The starting design is a nanobody (VHH) modelled against an archaeal MobA-like NTP transferase domain-containing protein, with its binding loops gathered around a short strand of the target. All structures and binding effects described here are computed, and none has been measured.

Target sequence: MVGLVVLAGGQSRRMGQDKARMAGGIRRILTEAKAAGLTPRVVLAGPQPRGEEFEREGWTADADVVLNDPAHATCLHDVLVHVFNGDLPSVVLTPCDAVSIDREGFAELAAMPEGVPLDSSGRRQVLFSHIPEGWVAVPDAERRVEALFDELEDRPLESAADHLATANTPEELDAVRSRQQRGIERDGS

Starting design: QLQLVETGGGLVKPGGSLRLSCVVSGFTVGDDFMAWVRQAPGKELEWVSTIIDSLGLKYYEDSVRGRFTISTDNAKNTLYLQMSSLKPEDTAVYYCARSIGKSVYDSGGLGPWGQGTQVTVSS

Computed backbone of the complex, before any changes:
Amino acid sequence: MVGLVVLAGGQSRRMGQDKARMAGGIRRILTEAKAAGLTPRVVLAGPQPRGEEFEREGWTADADVVLNDPAHATCLHDVLVHVFNGDLPSVVLTPCDAVSIDREGFAELAAMPEGVPLDSSGRRQVLFSHIPEGWVAVPDAERRVEALFDELEDRPLESAADHLATANTPEELDAVRSRQQRGIERDGS
Amino acid sequence: QLQLVETGGGLVKPGGSLRLSCVVSGFTVGDDFMAWVRQAPGKELEWVSTIIDSLGLKYYEDSVRGRFTISTDNAKNTLYLQMSSLKPEDTAVYYCARSIGKSVYDSGGLGPWGQGTQVTVSS
């Protein structure tokens, strides 16, 4: 059984919107991962009290666990080192701004061998990695997130390679949705 | 009525070990988020560890990871904290608690609590 860890700790807001709450946000991601059979589903919510806020507001209904950052963490590197300390089962990572991935994409990520997926341009997408059970993230001296994943193998994806898109603004989200709608009409007609 | 009873505290030298027990009645220990918290004299409550046995998940505060082990025994409806390599800074009253939500924020998200058991680490 492969779980999910959603990276929802970012507090960058553009045009007054929190990425974790935008366009279905973490609720959509959790629902799609649940439909793909990923269990447990864990949200890394960011600094206290952000996890409590998500629960009160109903964003984490399909989550099993919600974790706040440790008090000393100053960046995502520190959070990942804290969380991946040998105690977690095998999980798929996802950023909260992953607007294109769906249940079929999560199923493909969970079924691939443990490692770092490559997108369609051959780039490593470390925040969509399939993490081994009991993995220990070795700290990087310069706290680079990508360096945590250097020892994990590269894994090509099939159809999911094109579903790793992220969106940081409403305009980017609209562009992604327009491409997906045109693709559905062409394929499903 | 819900009850949690902590035992197993005591005086121990640095480097020593203790096993704390929390006997629970009124709910099933394996079905909920169960936690250990501690309070040193004059300090606020500090979260120590959480187990969600039904999900196979265990979490530890950084200063205790590798030294403390949380576990449950569902047949005895009991939560444990095995402590080893104890340090003077582990001195506190230790409480077991049920978590009300899916996350562990502070003492406001935990309850009901037991009466606590004193752990003193001193040379």

Residues are numbered sequentially along each chain, not by an antibody scheme. In CDR3, Lys102 pairs its backbone with that of target Val66 and hydrogen bonds to the backbone of the preceding target loop at Thr60, Ala61 and Ala63. Both Lys102 and its neighbour Ser103 hydrogen bond to target Glu55, while binder Tyr105 reaches target Gln48 and Asn68.

Phe33 of CDR1 and Leu55, Leu57 and Tyr59 of CDR2 cover a mostly hydrophobic surface formed by target Pro40, Asp64, Val65, Leu67, Leu88 and Pro89. From the framework, Asp62 hydrogen bonds to target His72 and His82, and Arg65 rests against target Asn85. This design is the first template, and a mutant replaces the template only by outranking it.

The first mutant, Lys102Tyr in CDR3, is predicted to weaken binding. Lysine offers the target's Thr60 to Ala63 loop an amine on a flexible chain, a good partner for backbone carbonyls. A rigid ring may be unable to follow that path, but the mutant cannot be placed reliably, so its contacts are unknown.

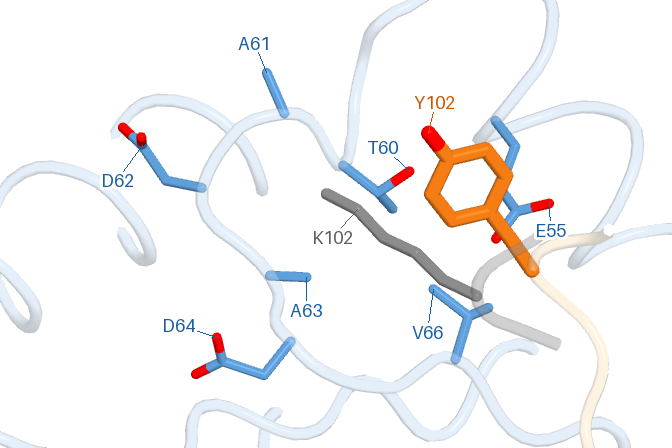
Lys102Tyr is laid onto the template's pose near target Glu55, Thr60 and Ala63, with the old side chain in gray, the new one in orange and target residues in blue. These views use one predicted model apiece and draw its polar contacts as dashes; some don't hold up in repeat predictions, and the text doesn't count them.

Lys102Gln is about level with the template by the score. Glutamine keeps the bonds to target Glu55, Val66 and the backbone of Thr60 and Ala63. It gives up the one to Ala61, but adds a further bond to Thr60 and packing against Glu55 and Val66. This suggests that a slender hydrogen bond donor matters more here than a positive charge. The template retains lysine.

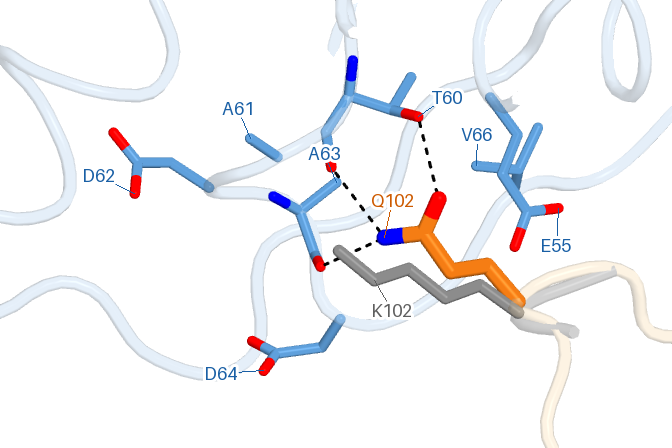
Lys102Gln is shown with target Glu55, Thr60, Ala61, Ala63 and Val66.

With Lys102Val, the design is inferior by the score. Valine is short and branched, and its side chain has no donor to replace lysine's bonds to the target loop. That is a plausible cause, although the modelled placement is too uncertain to confirm it.

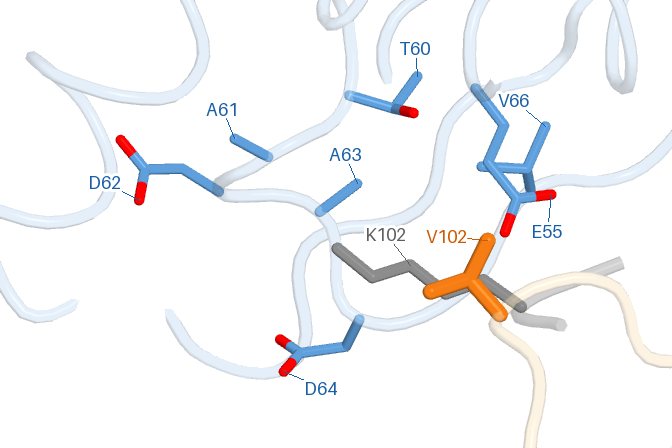
Lys102Val appears beside the target loop from Thr60 to Asp64.

One position along, Ser103Thr is predicted to strengthen binding. Threonine preserves serine's backbone and side-chain hydrogen bonds to target Glu55 and also packs against Gly51 and Val66, so the added methyl group probably fills a small space between helix and strand. Nearby, target Asp64 loses contact with binder Leu55 and gains it with Lys102. This mutant becomes the template.

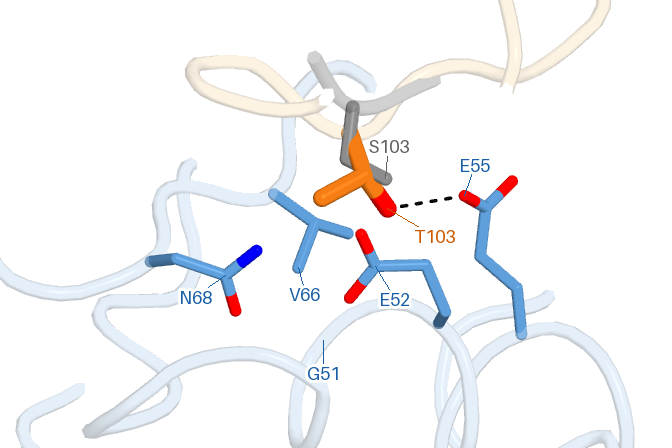
Ser103Thr is shown among target Gly51, Glu52, Glu55, Val66 and Asn68.

Asp106Met, also in CDR3, leaves predicted binding essentially unchanged. Aspartate sits close to the like charge of target Glu52, whereas methionine is neutral and only grazes Gln48 and Asn68. Either the repulsion is mild or methionine brings an offsetting cost, and Asp106 stays.

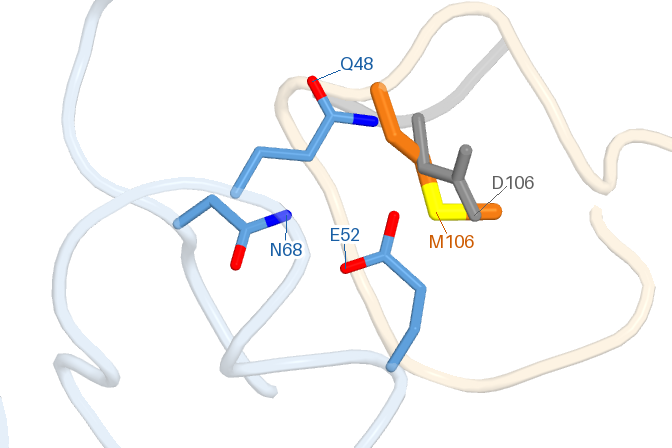
Asp106Met is drawn with target Gln48, Glu52 and Asn68.

The Tyr105Val mutant is inferior by the score. In the current template, this CDR3 tyrosine lies against target Asn68 and His82 and hydrogen bonds to the histidine. Valine makes only glancing contact with Gln48 and Asn68, and a new bond from binder Arg65 to the backbone of target His82 apparently does not compensate.

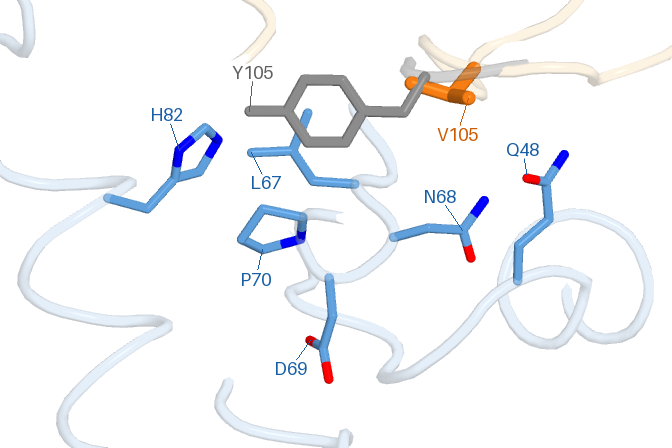
Tyr105Val is shown near target Gln48, Asn68 and His82.

Removing the same side chain altogether, Tyr105Gly is predicted to strengthen binding. The tyrosine's contacts with target Asn68 and His82 disappear and glycine forms no lasting ones, so contacts do not explain the gain. Nor can loss of the ring alone account for the valine result. One possibility is that the loop prefers a backbone shape that is easy for glycine and awkward for a branched residue. Gly105 joins Thr103 in the template.

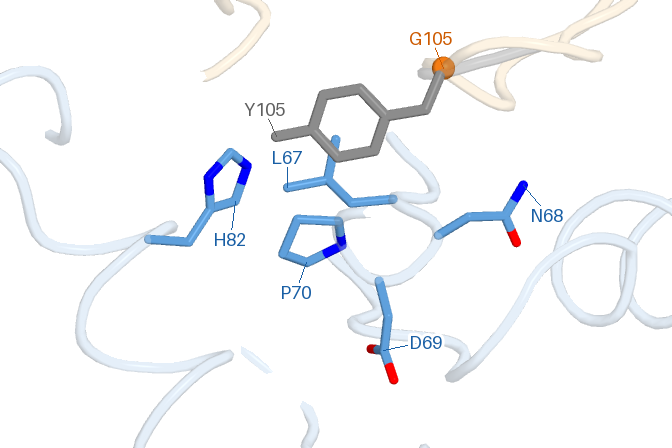
Tyr105Gly is shown with target Leu67, Asn68, Pro70 and His82.

In CDR2, Tyr59Asn is far inferior by the score. The tyrosine ring covers target Val65 and Leu67, hydrophobic side chains on the same face of the strand. Asparagine is probably too small and polar to do the same, though the mutant yields no trustworthy pose to inspect.

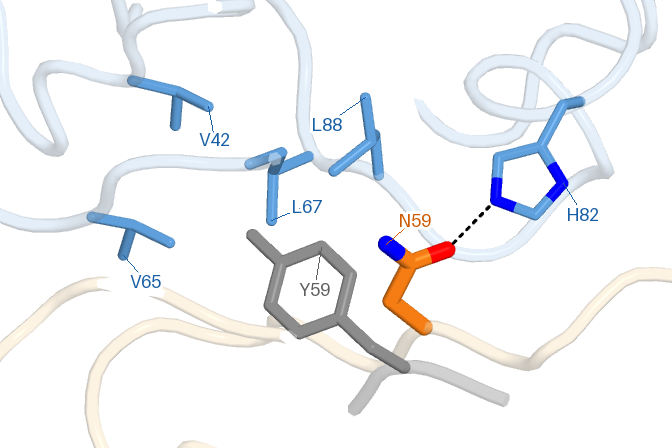
Tyr59Asn is drawn with target Val42, Val65, Leu67, His82 and Leu88.

Val104Phe, in CDR3, is predicted to weaken binding greatly. Valine pairs its backbone with target Val66 and packs against Leu67. Phenylalanine keeps these contacts and adds packing on target Val65 and a backbone bond to Asn68, and binder Leu57 now reaches Val65 too. However, binder Tyr59 loses Val65, and Thr103 loses its bond to target Gly51 and its backbone bond to Glu55. The ring seems to win its own contacts by unsettling its neighbours.

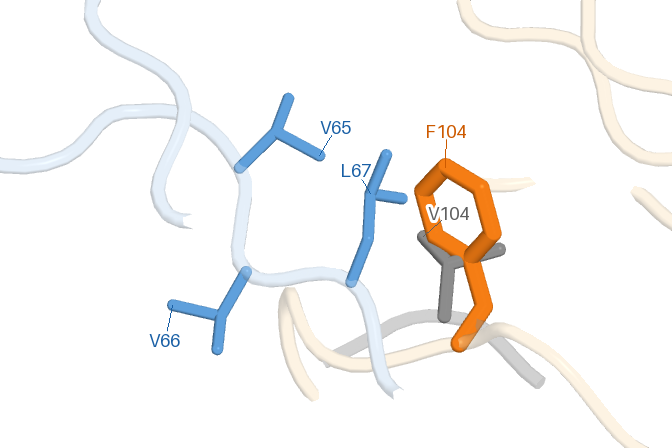
Val104Phe is shown along target Val65, Val66 and Leu67.

Shortening a CDR2 side chain with Leu57Val makes the design far inferior by the score. Leucine spans target Pro40 and Pro89, while valine touches only Pro40. Binder Leu55 gains contact with target Asp64, and Lys102 with target Ala63, without rescuing the result. Leucine's reach probably matters, although the change in contacts is modest for so large a drop.

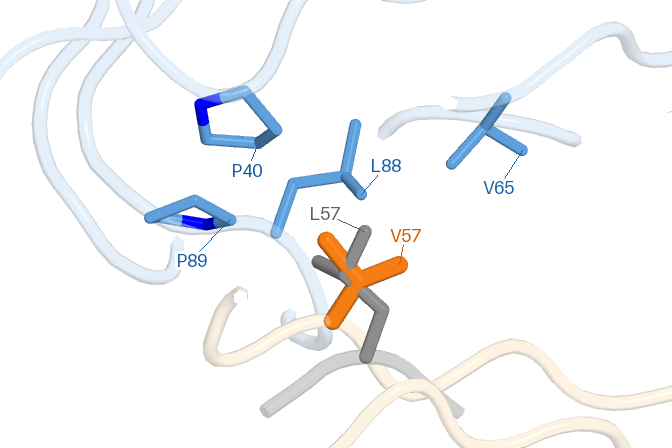
Leu57Val appears with target Pro40, Val65, Leu88 and Pro89.

The CDR1 mutation Phe33Ser makes little difference to predicted binding. Phenylalanine leans on target Val65, whereas serine has no persistent partner. Elsewhere, binder Leu57, Asp62 and Arg65 lose contacts with target Pro89, His82 and Asn85 respectively, while binder Leu55 and Lys102 gain target Asp64 and Ala63. The ring appears dispensable, perhaps because Tyr59 also covers Val65, but it remains in the template. Since Pro89 is released here without penalty, that loss alone may not explain Leu57Val.

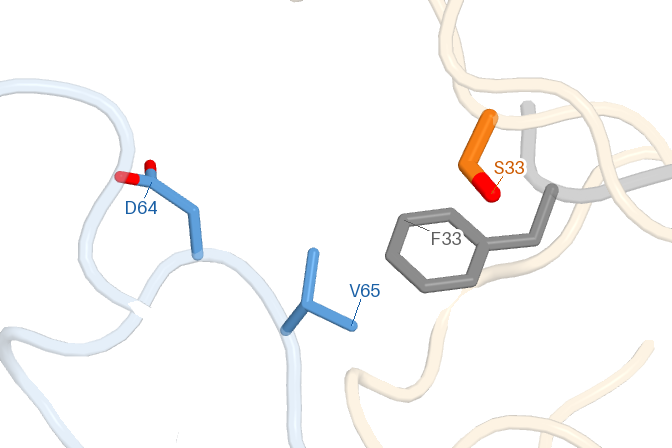
Phe33Ser is shown beside target Asp64 and Val65.

Lys102Trp is predicted to weaken binding sharply. It exchanges the lysine that bonds to the backbone of target Thr60, Ala61 and Ala63 for a bulky indole. No dependable pose emerges, so a poor fit against that loop remains an inference.

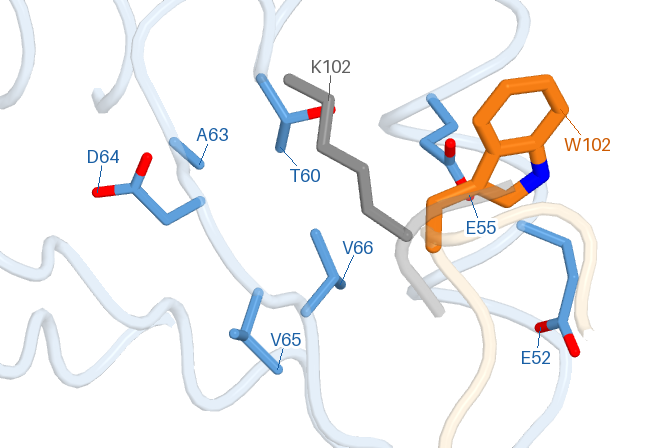
Lys102Trp is laid onto the template's pose near target Glu55, Thr60, Ala63 and Asp64.

By the score, Thr103Asn is inferior to the template. Asparagine still packs against target Gly51, Glu52 and Val66 and bonds to Glu55 through its side chain. It also bonds to target Asn68, and the backbone of binder Gly105 gains a bond to target Gln48. Missing are threonine's bond to the Gly51 backbone and the bond from its own backbone to Glu55, which suggests that these close ties to the helix are worth more than their replacements.

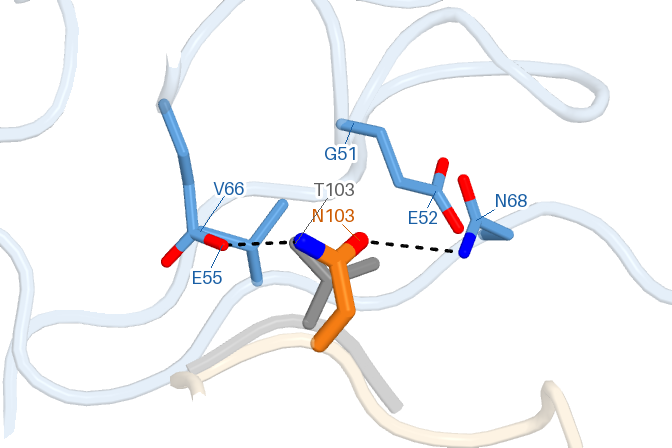
Thr103Asn is drawn among target Gly51, Glu52, Glu55, Val66 and Asn68.

Val104Ile is on a par with the template by the score. Isoleucine retains the backbone pairing with target Val66 and the packing on Leu67, and extends to Val65. Unlike phenylalanine, it costs its neighbours no contacts, so there seems to be room for a little extra bulk but no reward for it. Valine is kept.

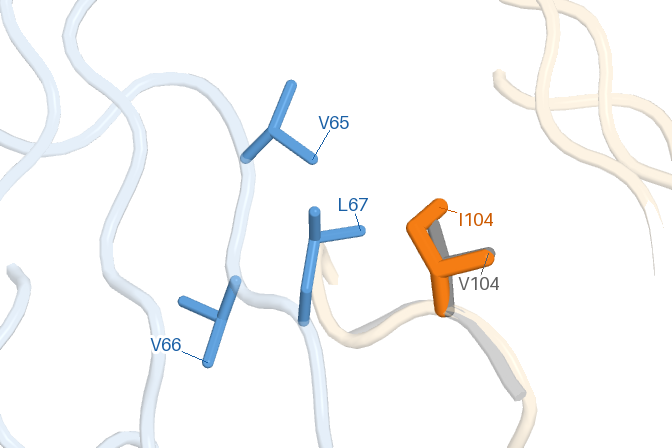
Val104Ile is shown against the target strand from Val65 to Leu67.

Lys102Tyr, now made in the template carrying Thr103 and Gly105, is far inferior by the score. The lysine it replaces bonds to the target loop and packs against Asp64, and once more the tyrosine mutant cannot be positioned with confidence. The intervening CDR3 mutations do not appear to have eased the demands on this position.

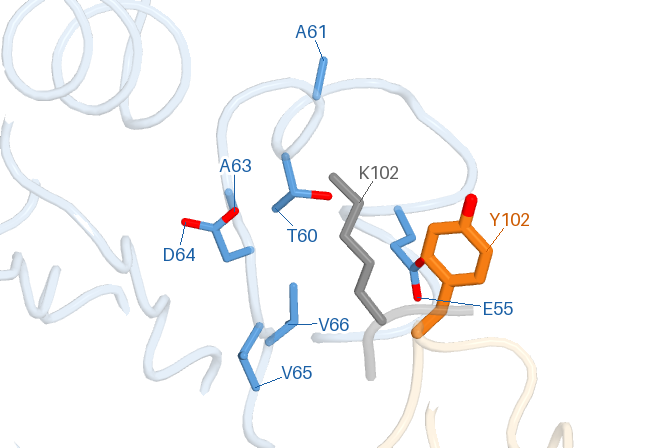
Lys102Tyr is laid onto the current template's pose beside target Glu55, Thr60, Ala63 and Asp64.

Further along CDR3, Ser107Ile is superior by the score. Neither residue is in sustained contact with the target. Binder Lys102 gains packing on target Ala63 and framework Asp62 loses its bond to target His82, which does not clearly explain the gain. Isoleucine may act indirectly by steadying the loop. It is carried into the template.

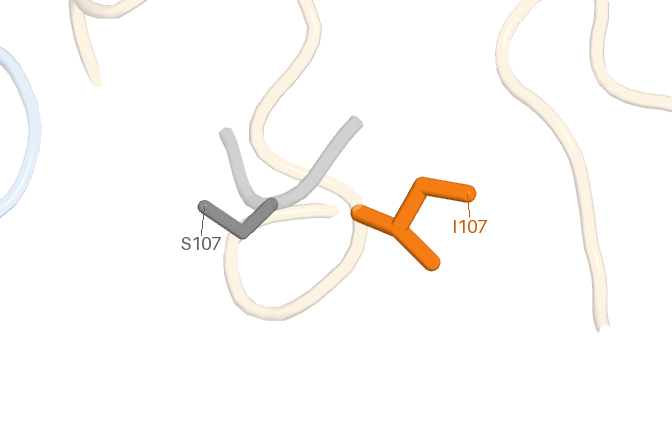
Ser107Ile is shown with the old binder laid onto the new pose and no target residue near enough to draw.

Lys102Phe is predicted to weaken binding by a wide margin. Phenylalanine keeps the main-chain bonds to target Glu55 and Val66 and the packing on Asp64. It loses the packing on Ala63 and the hydrogen bonds to the backbone of Thr60, Ala61 and Ala63. With the main chain still engaged, the result points to the side chain's bonds to that loop as lysine's key contribution, in keeping with the tolerance for glutamine.

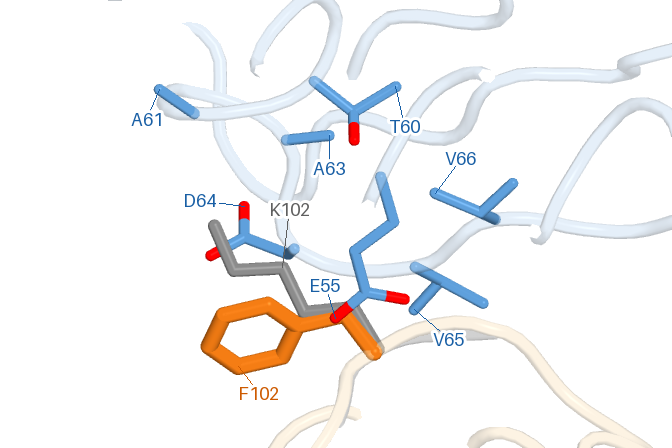
Lys102Phe is drawn with target Glu55, Thr60, Ala61, Ala63, Asp64 and Val66.

The best design overall carries Ser103Thr, Tyr105Gly and Ser107Ile. It is far superior to the start by the score, and its interface is predicted with confidence.

Final design: QLQLVETGGGLVKPGGSLRLSCVVSGFTVGDDFMAWVRQAPGKELEWVSTIIDSLGLKYYEDSVRGRFTISTDNAKNTLYLQMSSLKPEDTAVYYCARSIGKTVGDIGGLGPWGQGTQVTVSS

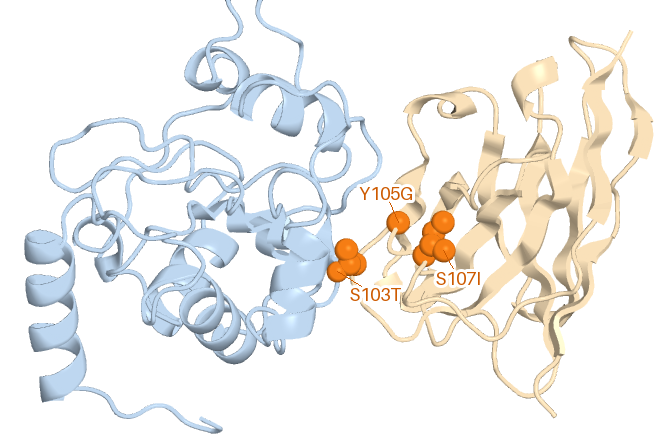
The whole final complex is shown with the target in pale blue, the binder in pale orange and the side chains changed by Ser103Thr, Tyr105Gly and Ser107Ile as orange spheres.

In the final model, CDR3 residues 102 to 104 hold the target's strand at Val66, its helix at Gly51 and Glu55, and the loop between them. Binder Tyr59 covers target Val65 and Leu67, binder Leu55 and Leu57 both rest on target Pro40, and framework Arg65 forms a salt bridge with target Asp87.

Against this target, the predictions favor a long, slim hydrogen bond donor at binder position 102, either lysine or glutamine, and disfavor valine or aromatic rings there. They prefer threonine to serine or asparagine at 103, and a compact aliphatic residue, valine or isoleucine, to phenylalanine at 104. In CDR2 they favor keeping the ring of Tyr59 and the length of Leu57 over the smaller replacements tried. Glycine at 105 and isoleucine at 107 are favored without steady target contact, possibly through loop shape, while valine at 105 is disfavored and positions 33 and 106 each tolerate the one mutation tested. Above all, the predictions favor preserving the hydrogen bonds of CDR3 to the target backbone and to Glu55 over adding contacts at their expense.